The target is a DUF1579 domain-containing protein from Gemmatimonadota bacterium, and the binder is a 93-residue minibinder.

Target sequence: MAQDHGAMPDVSGEWEMSVEGGFGMLELTVDGYNISGFITLGDHGRLAVHSAKFDGHELYFEMSMEEVTLVFRGRVNGDEYVGEISGPHEMPNMVFTAKRTSR

Starting binder sequence: GVVYIPPSRLFQMGPEELIEALREARRGLDEARRRARRRGSPLAEEALRRLRKVEEALRALERGATEAAIIAAISALMLAYYLLRRVEREERQ

A model of the two together, with the target as the first chain:
Amino acid sequence: MAQDHGAMPDVSGEWEMSVEGGFGMLELTVDGYNISGFITLGDHGRLAVHSAKFDGHELYFEMSMEEVTLVFRGRVNGDEYVGEISGPHEMPNMVFTAKRTSR
Amino acid sequence: GVVYIPPSRLFQMGPEELIEALREARRGLDEARRRARRRGSPLAEEALRRLRKVEEALRALERGATEAAIIAAISALMLAYYLLRRVEREERQ
Repeated sequence: MAQDHGAMPDVSGEWEMSVEGGFGMLELTVDGYNISGFITLGDHGRLAVHSAKFDGHELYFEMSMEEVTLVFRGRVNGDEYVGEISGPHEMPNMVFTAKRTSR
Repeated sequence: GVVYIPPSRLFQMGPEELIEALREARRGLDEARRRARRRGSPLAEEALRRLRKVEEALRALERGATEAAIIAAISALMLAYYLLRRVEREERQ
């Protein structure tokens, strides 16, 4: 049977992110079912994303800074991605929005 | 006490601001560690671990404000604030 190449989720590209008024950038690459990329928050650090998963509606990924892991979970609708960031216990969740600016 | 800087602000801070925040966190962690130790709280050991990470981050930034040093500082601060809030909650019980 031929491999099915037609149903891949399309979250690839560059996304401009806003986190409580701060600025960020999310770069995603999709290769089959694998999603990889980098996130930049503010003016610092282009950090690898990991554990990324997209089910057609919800995009989940993690980013680690040494011992701190931030979890991003939100819904994608076209070129819009809206969700929350979770961190260590006692850290309040943060709302983020993102808009894809290139594919 | 220590001013808890939210993550969204931490990502915008330059090296000088991060150094000052780390110095404040170092003082707060040392005080929290001593109080937790007097109570026999396991948080004393965790506070010591956080204190060592804060000191490492300070040394790295003072040698040069590389992106790795800045990320380590932000991580150390986030964990320091988390620990300090746990100690405060414990002290209220």

Every structure and every binding outcome below is computed by a prediction model; none is measured, and whether any of these designs really binds is unknown.

## Mutant 1: F11N

Per the model, binding after F11N, relative to the working design, moves far downward. Phe11 sits on the binder's helix 1 and packs on the target's Leu41, Met65 and Leu70. With Asn11 the model settles on no reliable placement, so no new contacts can be read. A likely reason is that a smaller, polar side chain suits this greasy patch poorly. The working design is unchanged.

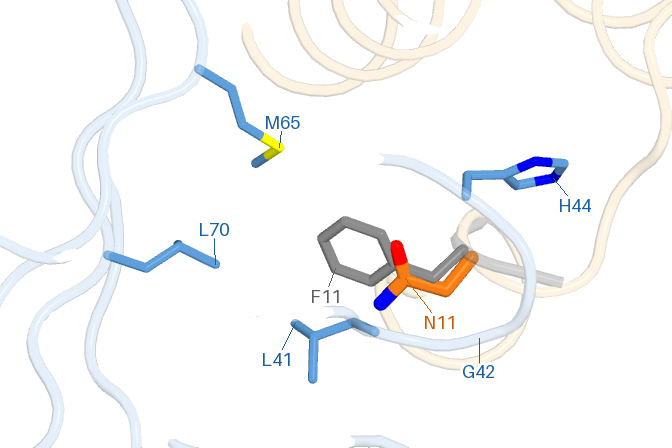
F11N laid onto the earlier pose, with the old side chain in gray, the new one in orange and target residues, including Leu41, Met65 and Leu70, in blue. Dashes in these pictures mark polar contacts in a single prediction; some don't hold up in repeat predictions, and the text doesn't count them.

## Mutant 2: S75Y

The binder bearing S75Y is predicted to stick to the target far worse than the working design. Ser75, on helix 4, packs on the target's Met65, and its side chain hydrogen-bonds to that residue's backbone. Tyr75 leaves the predicted pose uncertain. Tyr is much bulkier than Ser, and probably too large for this spot. The change is dropped.

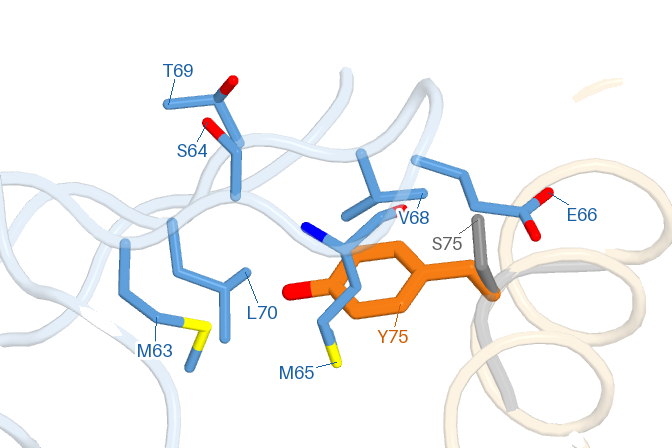
S75Y laid onto the earlier pose, near the target's Met65, Glu66 and Val68.

## Mutant 3: F11G, R50E, I74V

Following F11G, R50E and I74V, the modelled binder–target complex shows severely impaired binding. In the working design, Phe11 covers the target's Leu41, Met65 and Leu70, helix 3's Arg50 forms a salt bridge with the target's Glu67, and helix 4's Ile74 packs on Met65. None of the three replacements has a dependable pose. Gly11 removes an apolar side chain and Glu50 sets negative charge against negative charge, so either could contribute; the mutant cannot separate them. The working design stands.

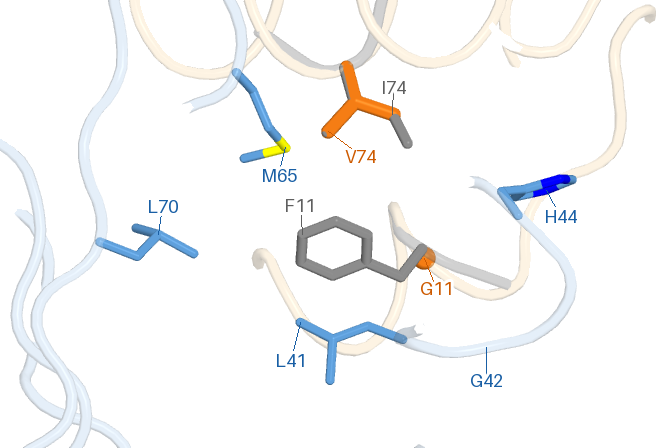
F11G and I74V laid onto the earlier pose, with the target's Leu41, Met65 and Leu70.

## Mutant 4: F11H

In comparison to the working design, the binder carrying F11H shows a large predicted loss of affinity for the target. His keeps an aromatic ring at position 11, but the model no longer places the binder with confidence against Leu41, Met65 and Leu70 of the target. The ring's polarity is a plausible drawback beside these apolar side chains. The working design keeps Phe11.

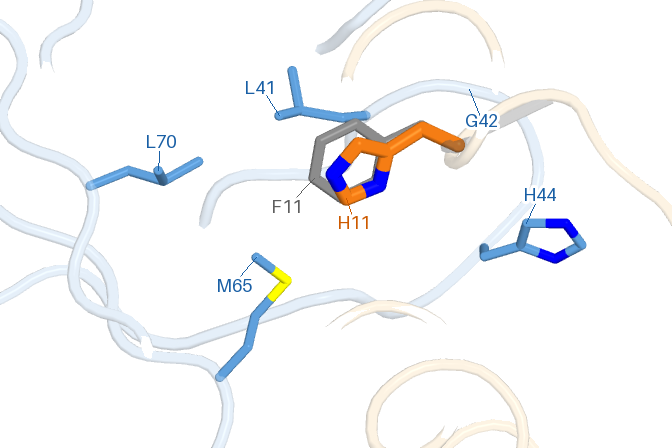
F11H laid onto the earlier pose, facing the target's Leu41, Met65 and Leu70.

## Mutant 5: E67D, A72R

Here's what E67D and A72R do together to this binder: they raise its predicted affinity. Both positions are on helix 4. Glu67 makes only slight contact with the target's Gly45 and Arg46, whereas Asp67 packs on Gly45. Ala72 hardly meets the target's Glu66; Arg72 packs on it and forms a salt bridge, while binder Lys53 gives up its own salt bridge to that residue. Opposite charges make Arg72 a reasonable contributor, though the pair is not separated. Both changes join the working design.

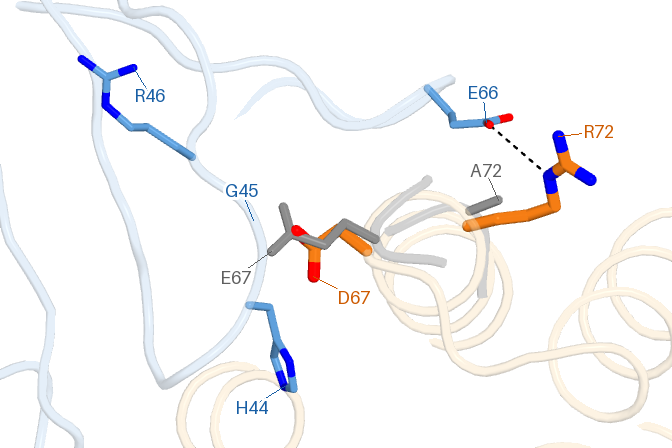
E67D and A72R beside the target's Gly45, Arg46 and Glu66.

## Mutant 6: F11V, L79M

For the binder in complex with the target, the F11V and L79M variant is, by prediction, a strongly affinity-reducing change. Phe11 packs on the target's Leu41, Met65 and Leu70; Val11 reaches only Phe23 and Leu41, though its backbone hydrogen bond to His44 remains. On helix 4, Leu79 packs on the target's Glu67 and Val68, and Met79 on Val68 and Pro88. Binder Gln12 and Asp67 also lose their packing on Gly22 and Gly45, while Ile71 gains Leu47. Val's smaller size may explain the lost coverage at position 11, but L79M could matter too. Neither change is kept.

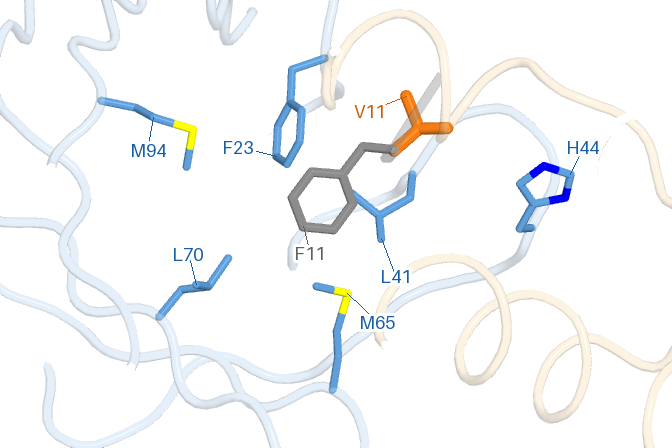
F11V near the target's Phe23, Leu41, Met65 and Leu70.

## Mutant 7: M78V

Per the model, binding after M78V, relative to the working design, moves downward. Met78, on helix 4, packs on the target's Met65, Val68 and Met91. Val78 retains only Val68, and binder Asp67 also loses its packing on Gly45. The shorter side chain probably covers less of the apolar surface. Met78 stays in the working design.

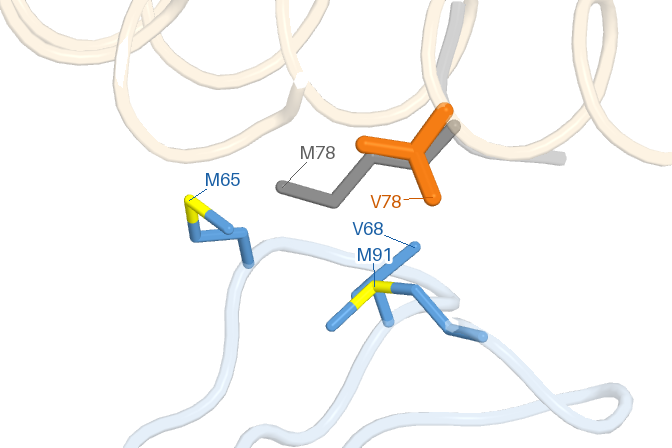
M78V beside the target's Met65, Val68 and Met91.

## Mutant 8: R49Y, I74V, M78V

The binder bearing R49Y, I74V and M78V is predicted to stick to the target about as well as the working design. On helix 3, Arg49 has no steady partner, while Tyr49 hydrogen-bonds to the target's Glu67. Val74 keeps Ile74's packing on Met65. Val78 swaps contact with Met65 and Met91 for Pro88, keeping Val68, and binder Ile71 gains Leu47. Since M78V alone is predicted to weaken binding, the other two changes may offset it, perhaps through Tyr49's new polar contact. None is carried forward.

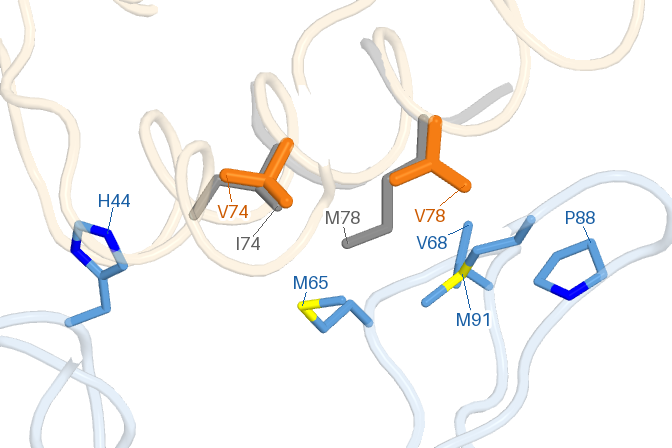
M78V and I74V near the target's Met65, Val68, Pro88 and Met91.

## Mutant 9: I71L

Following I71L, the binder–target complex shows impaired binding in the model. Ile71, on helix 4, packs on the target's Met65. Leu71 keeps that contact and adds Leu47, so its own contacts do not explain the decline. Neighbouring Arg72 loses its packing on the target's Glu66, which may be part of the cost. The working design retains Ile71.

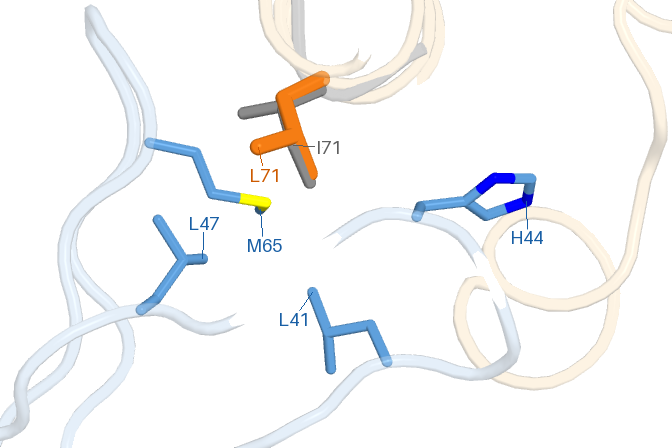
I71L with the target's Leu47 and Met65 close by.

## Mutant 10: F11L, K53R, S75T

In comparison to the working design, the binder carrying F11L, K53R and S75T shows a large loss of computed affinity for the target. Leu11 holds only Leu41, losing Met65, Leu70 and the backbone hydrogen bond to His44. Arg53, on helix 3, gains salt bridges with the target's Glu66 and Glu67, but binder Arg50 loses its own to Glu67. Thr75 keeps Ser75's hydrogen bond to Met65's backbone while its packing moves from Met65 to Val68. Added charge pairing evidently does not rescue the combination; the reduced apolar coverage at position 11 is one possible cause. All three changes are set aside.

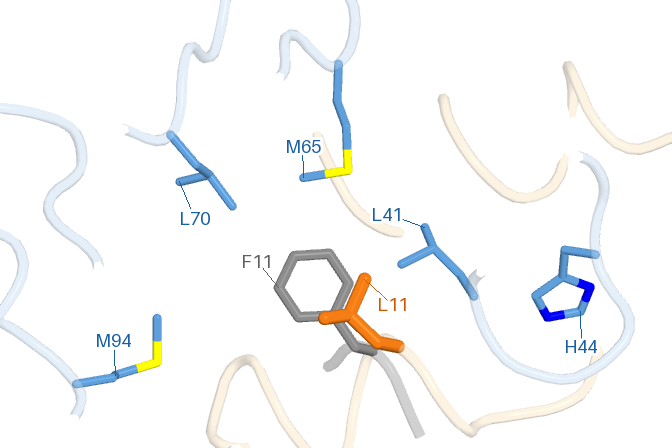
F11L among the target's Leu41, His44, Met65 and Leu70.

## Mutant 11: R49Y, I71T, I74V

Here's what R49Y, I71T and I74V do together to this binder: they raise its predicted affinity. Arg49 has no steady contact, whereas Tyr49 hydrogen-bonds to the target's Glu67. Thr71 and Val74 both go on packing against Met65, as the isoleucines do. The new hydrogen bond is the clearest gain and may help, but the individual contributions are not isolated. All three changes enter the working design.

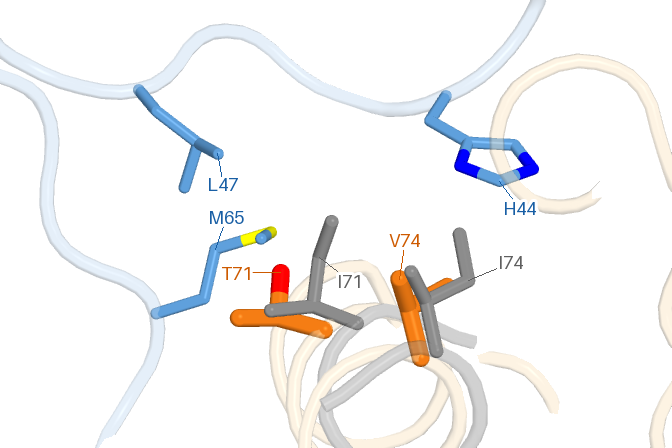
I71T and I74V near the target's Leu47 and Met65.

## Mutant 12: P7F, K53Y, I70L

For the binder in complex with the target, the P7F, K53Y and I70L variant is predicted to be an affinity-reducing change. On helix 1, Pro7 packs on the target's Met91 and Met94; Phe7 keeps Met94 but trades Met91 for Val19 and Leu70. Tyr53 gains a hydrogen bond to Glu66 and packs on Glu67, and Leu70 of the binder holds His44 as Ile70 does. Elsewhere, Phe11 loses the target's Leu70 and Tyr49 loses its hydrogen bond to Glu67. The larger Phe7 may crowd Phe11, though the three changes cannot be told apart. The working design does not take them.

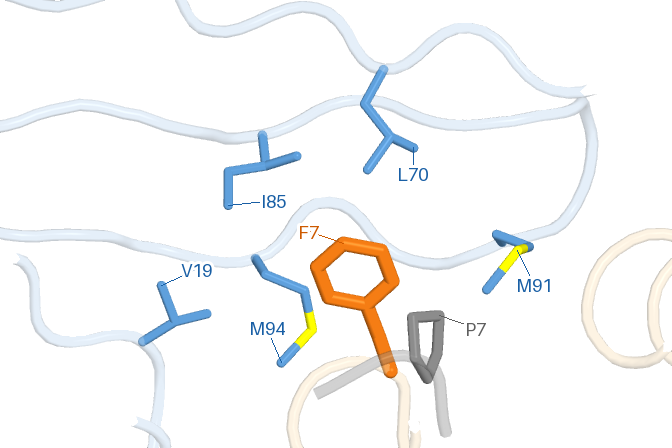
P7F close to the target's Val19, Leu70, Met91 and Met94.

## Mutant 13: Q12T, Y49H

Per the model, binding after Q12T and Y49H, relative to the working design, moves far downward. Gln12, on helix 1, packs on the target's Gly22, which the shorter Thr12 scarcely reaches. Tyr49's hydrogen bond to Glu67 disappears with His49. Both sites lose contact, so the damage cannot be assigned to either. Gln12 and Tyr49 remain.

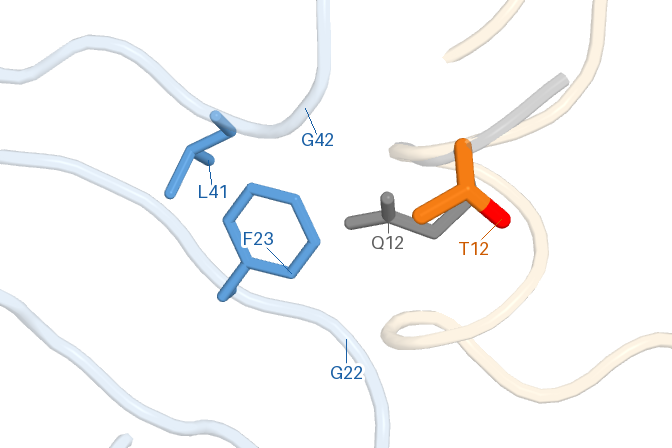
Q12T beside the target's Gly22 and Phe23.

## Mutant 14: F11L, R85Y

The binder bearing F11L and R85Y is predicted to stick to the target far worse than the working design. Phe11 now packs on the target's Leu41, Met65, Leu70 and Met94, with a backbone hydrogen bond to His44; helix 4's Arg85 has no steady contact. The mutant's pose is too uncertain to interpret. Leu's lack of an aromatic ring may matter, but R85Y is not excluded. The working design is retained.

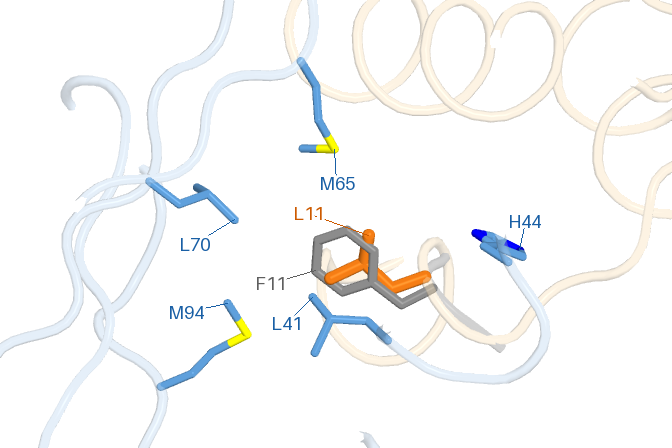
F11L laid onto the earlier pose, by the target's Leu41, Met65, Leu70 and Met94.

## Mutant 15: F11M, R85E

Following F11M and R85E, the binder–target complex shows severely impaired binding, as predicted. Met11 is apolar and long but not aromatic, and no trustworthy pose shows it replacing Phe11's contacts. Glu85 brings negative charge to a helix 4 position near the target's acidic Glu90, another possible cost. The two effects remain entangled, and neither change is adopted.

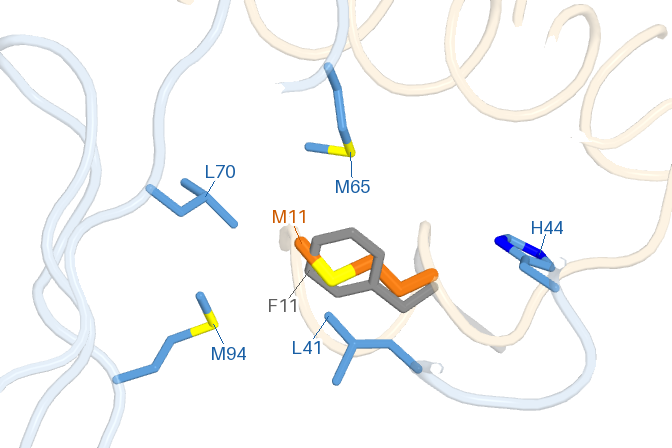
F11M laid onto the earlier pose, near the target's Leu41, Met65, Leu70 and Met94.

## Mutant 16: F11W, L79A

In comparison to the working design, the binder carrying F11W and L79A shows a large predicted loss of affinity for the target. Trp11 is aromatic but larger than Phe11, while Ala79 removes most of the apolar side chain that packs on the target's Glu67 and Val68. The model gives no firm pose. Excess size at one site and lost coverage at the other are both plausible causes. The working design keeps Phe11 and Leu79.

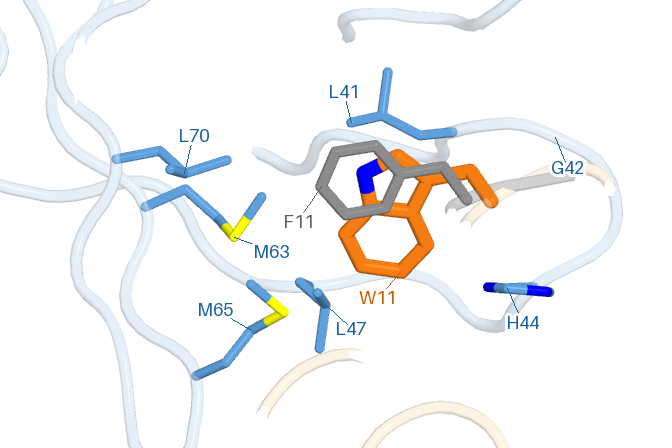
F11W with the target's Leu41, His44, Met65 and Leu70.

## Mutant 17: Y4E

Here's what Y4E does to this binder: it raises predicted affinity. Position 4 lies in a loop and has no steady target contact with either residue, so direct contact does not explain the gain. Elsewhere, binder Leu79 adds packing on His89, and Arg85 gains a side-chain hydrogen bond to His89's backbone and a salt bridge with Glu90, while Met78 loses Met65. How a distant loop change leads to this is unclear. Glu4 is carried forward.

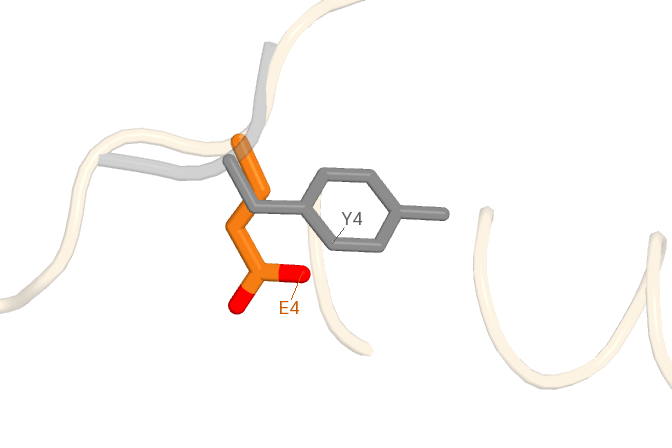
Y4E in the binder's loop, with no target residue close enough to be drawn.

## Mutant 18: L10Q, L79Y

For the binder in complex with the target, the L10Q and L79Y variant is predicted to be a strongly affinity-reducing change. Leu10, on helix 1, only grazes the target's His44, whereas Leu79 packs on Glu67, Val68 and His89. Neither replacement has a confident placement. Tyr79's greater bulk may fit poorly, but L10Q could equally be involved. Both changes are rejected.

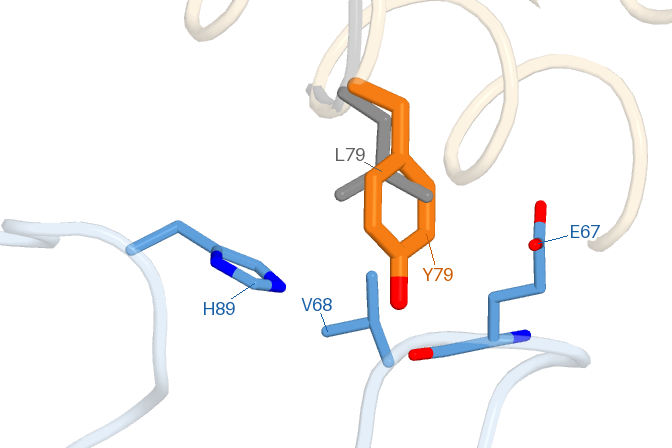
L79Y laid onto the earlier pose, beside the target's Glu67, Val68 and His89.

## The final design and what the target wants

The best design is the one reached with Y4E. It carries Y4E, R49Y, E67D, I71T, A72R and I74V, and its predicted binding is far better than the starting binder's.

Final binder sequence: GVVEIPPSRLFQMGPEELIEALREARRGLDEARRRARRRGSPLAEEALYRLRKVEEALRALERGATDAAITRAVSALMLAYYLLRRVEREERQ

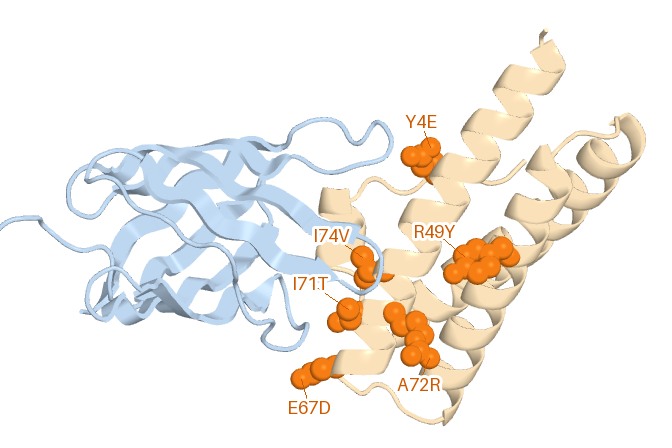
The whole final complex, with the target in pale blue, the binder in pale orange and the side chains that differ from the start as orange spheres.

The predictions favor Phe at position 11 above all, against the target's Leu41, Met65, Leu70 and Met94. Asn and His each fail there alone; Gly, Val, Leu, Met and Trp fail in combinations. An apolar aromatic side chain of Phe's size looks best.

On helix 4, they favor a small hydroxyl side chain at 75, where Tyr alone is costly and Thr is tested only in a losing combination. Met at 78 is preferred to Val, and Leu at 79 is the safest choice, though its replacements never appear alone. Position 71 tolerates Thr within a winning set, while Leu alone weakens predicted binding.

The target's acidic Glu66, Glu67 and Glu90 favor basic or hydrogen-bonding partners: Arg72, Arg50 and Tyr49, and Arg85 with Arg89. Acidic replacements at 50 and 85 are best avoided, although each is tested only beside a Phe11 change. Extra charge pairing does not make up for a disrupted apolar core. Finally, Y4E shows that a residue without target contact can still shift the prediction, for reasons the contacts leave open.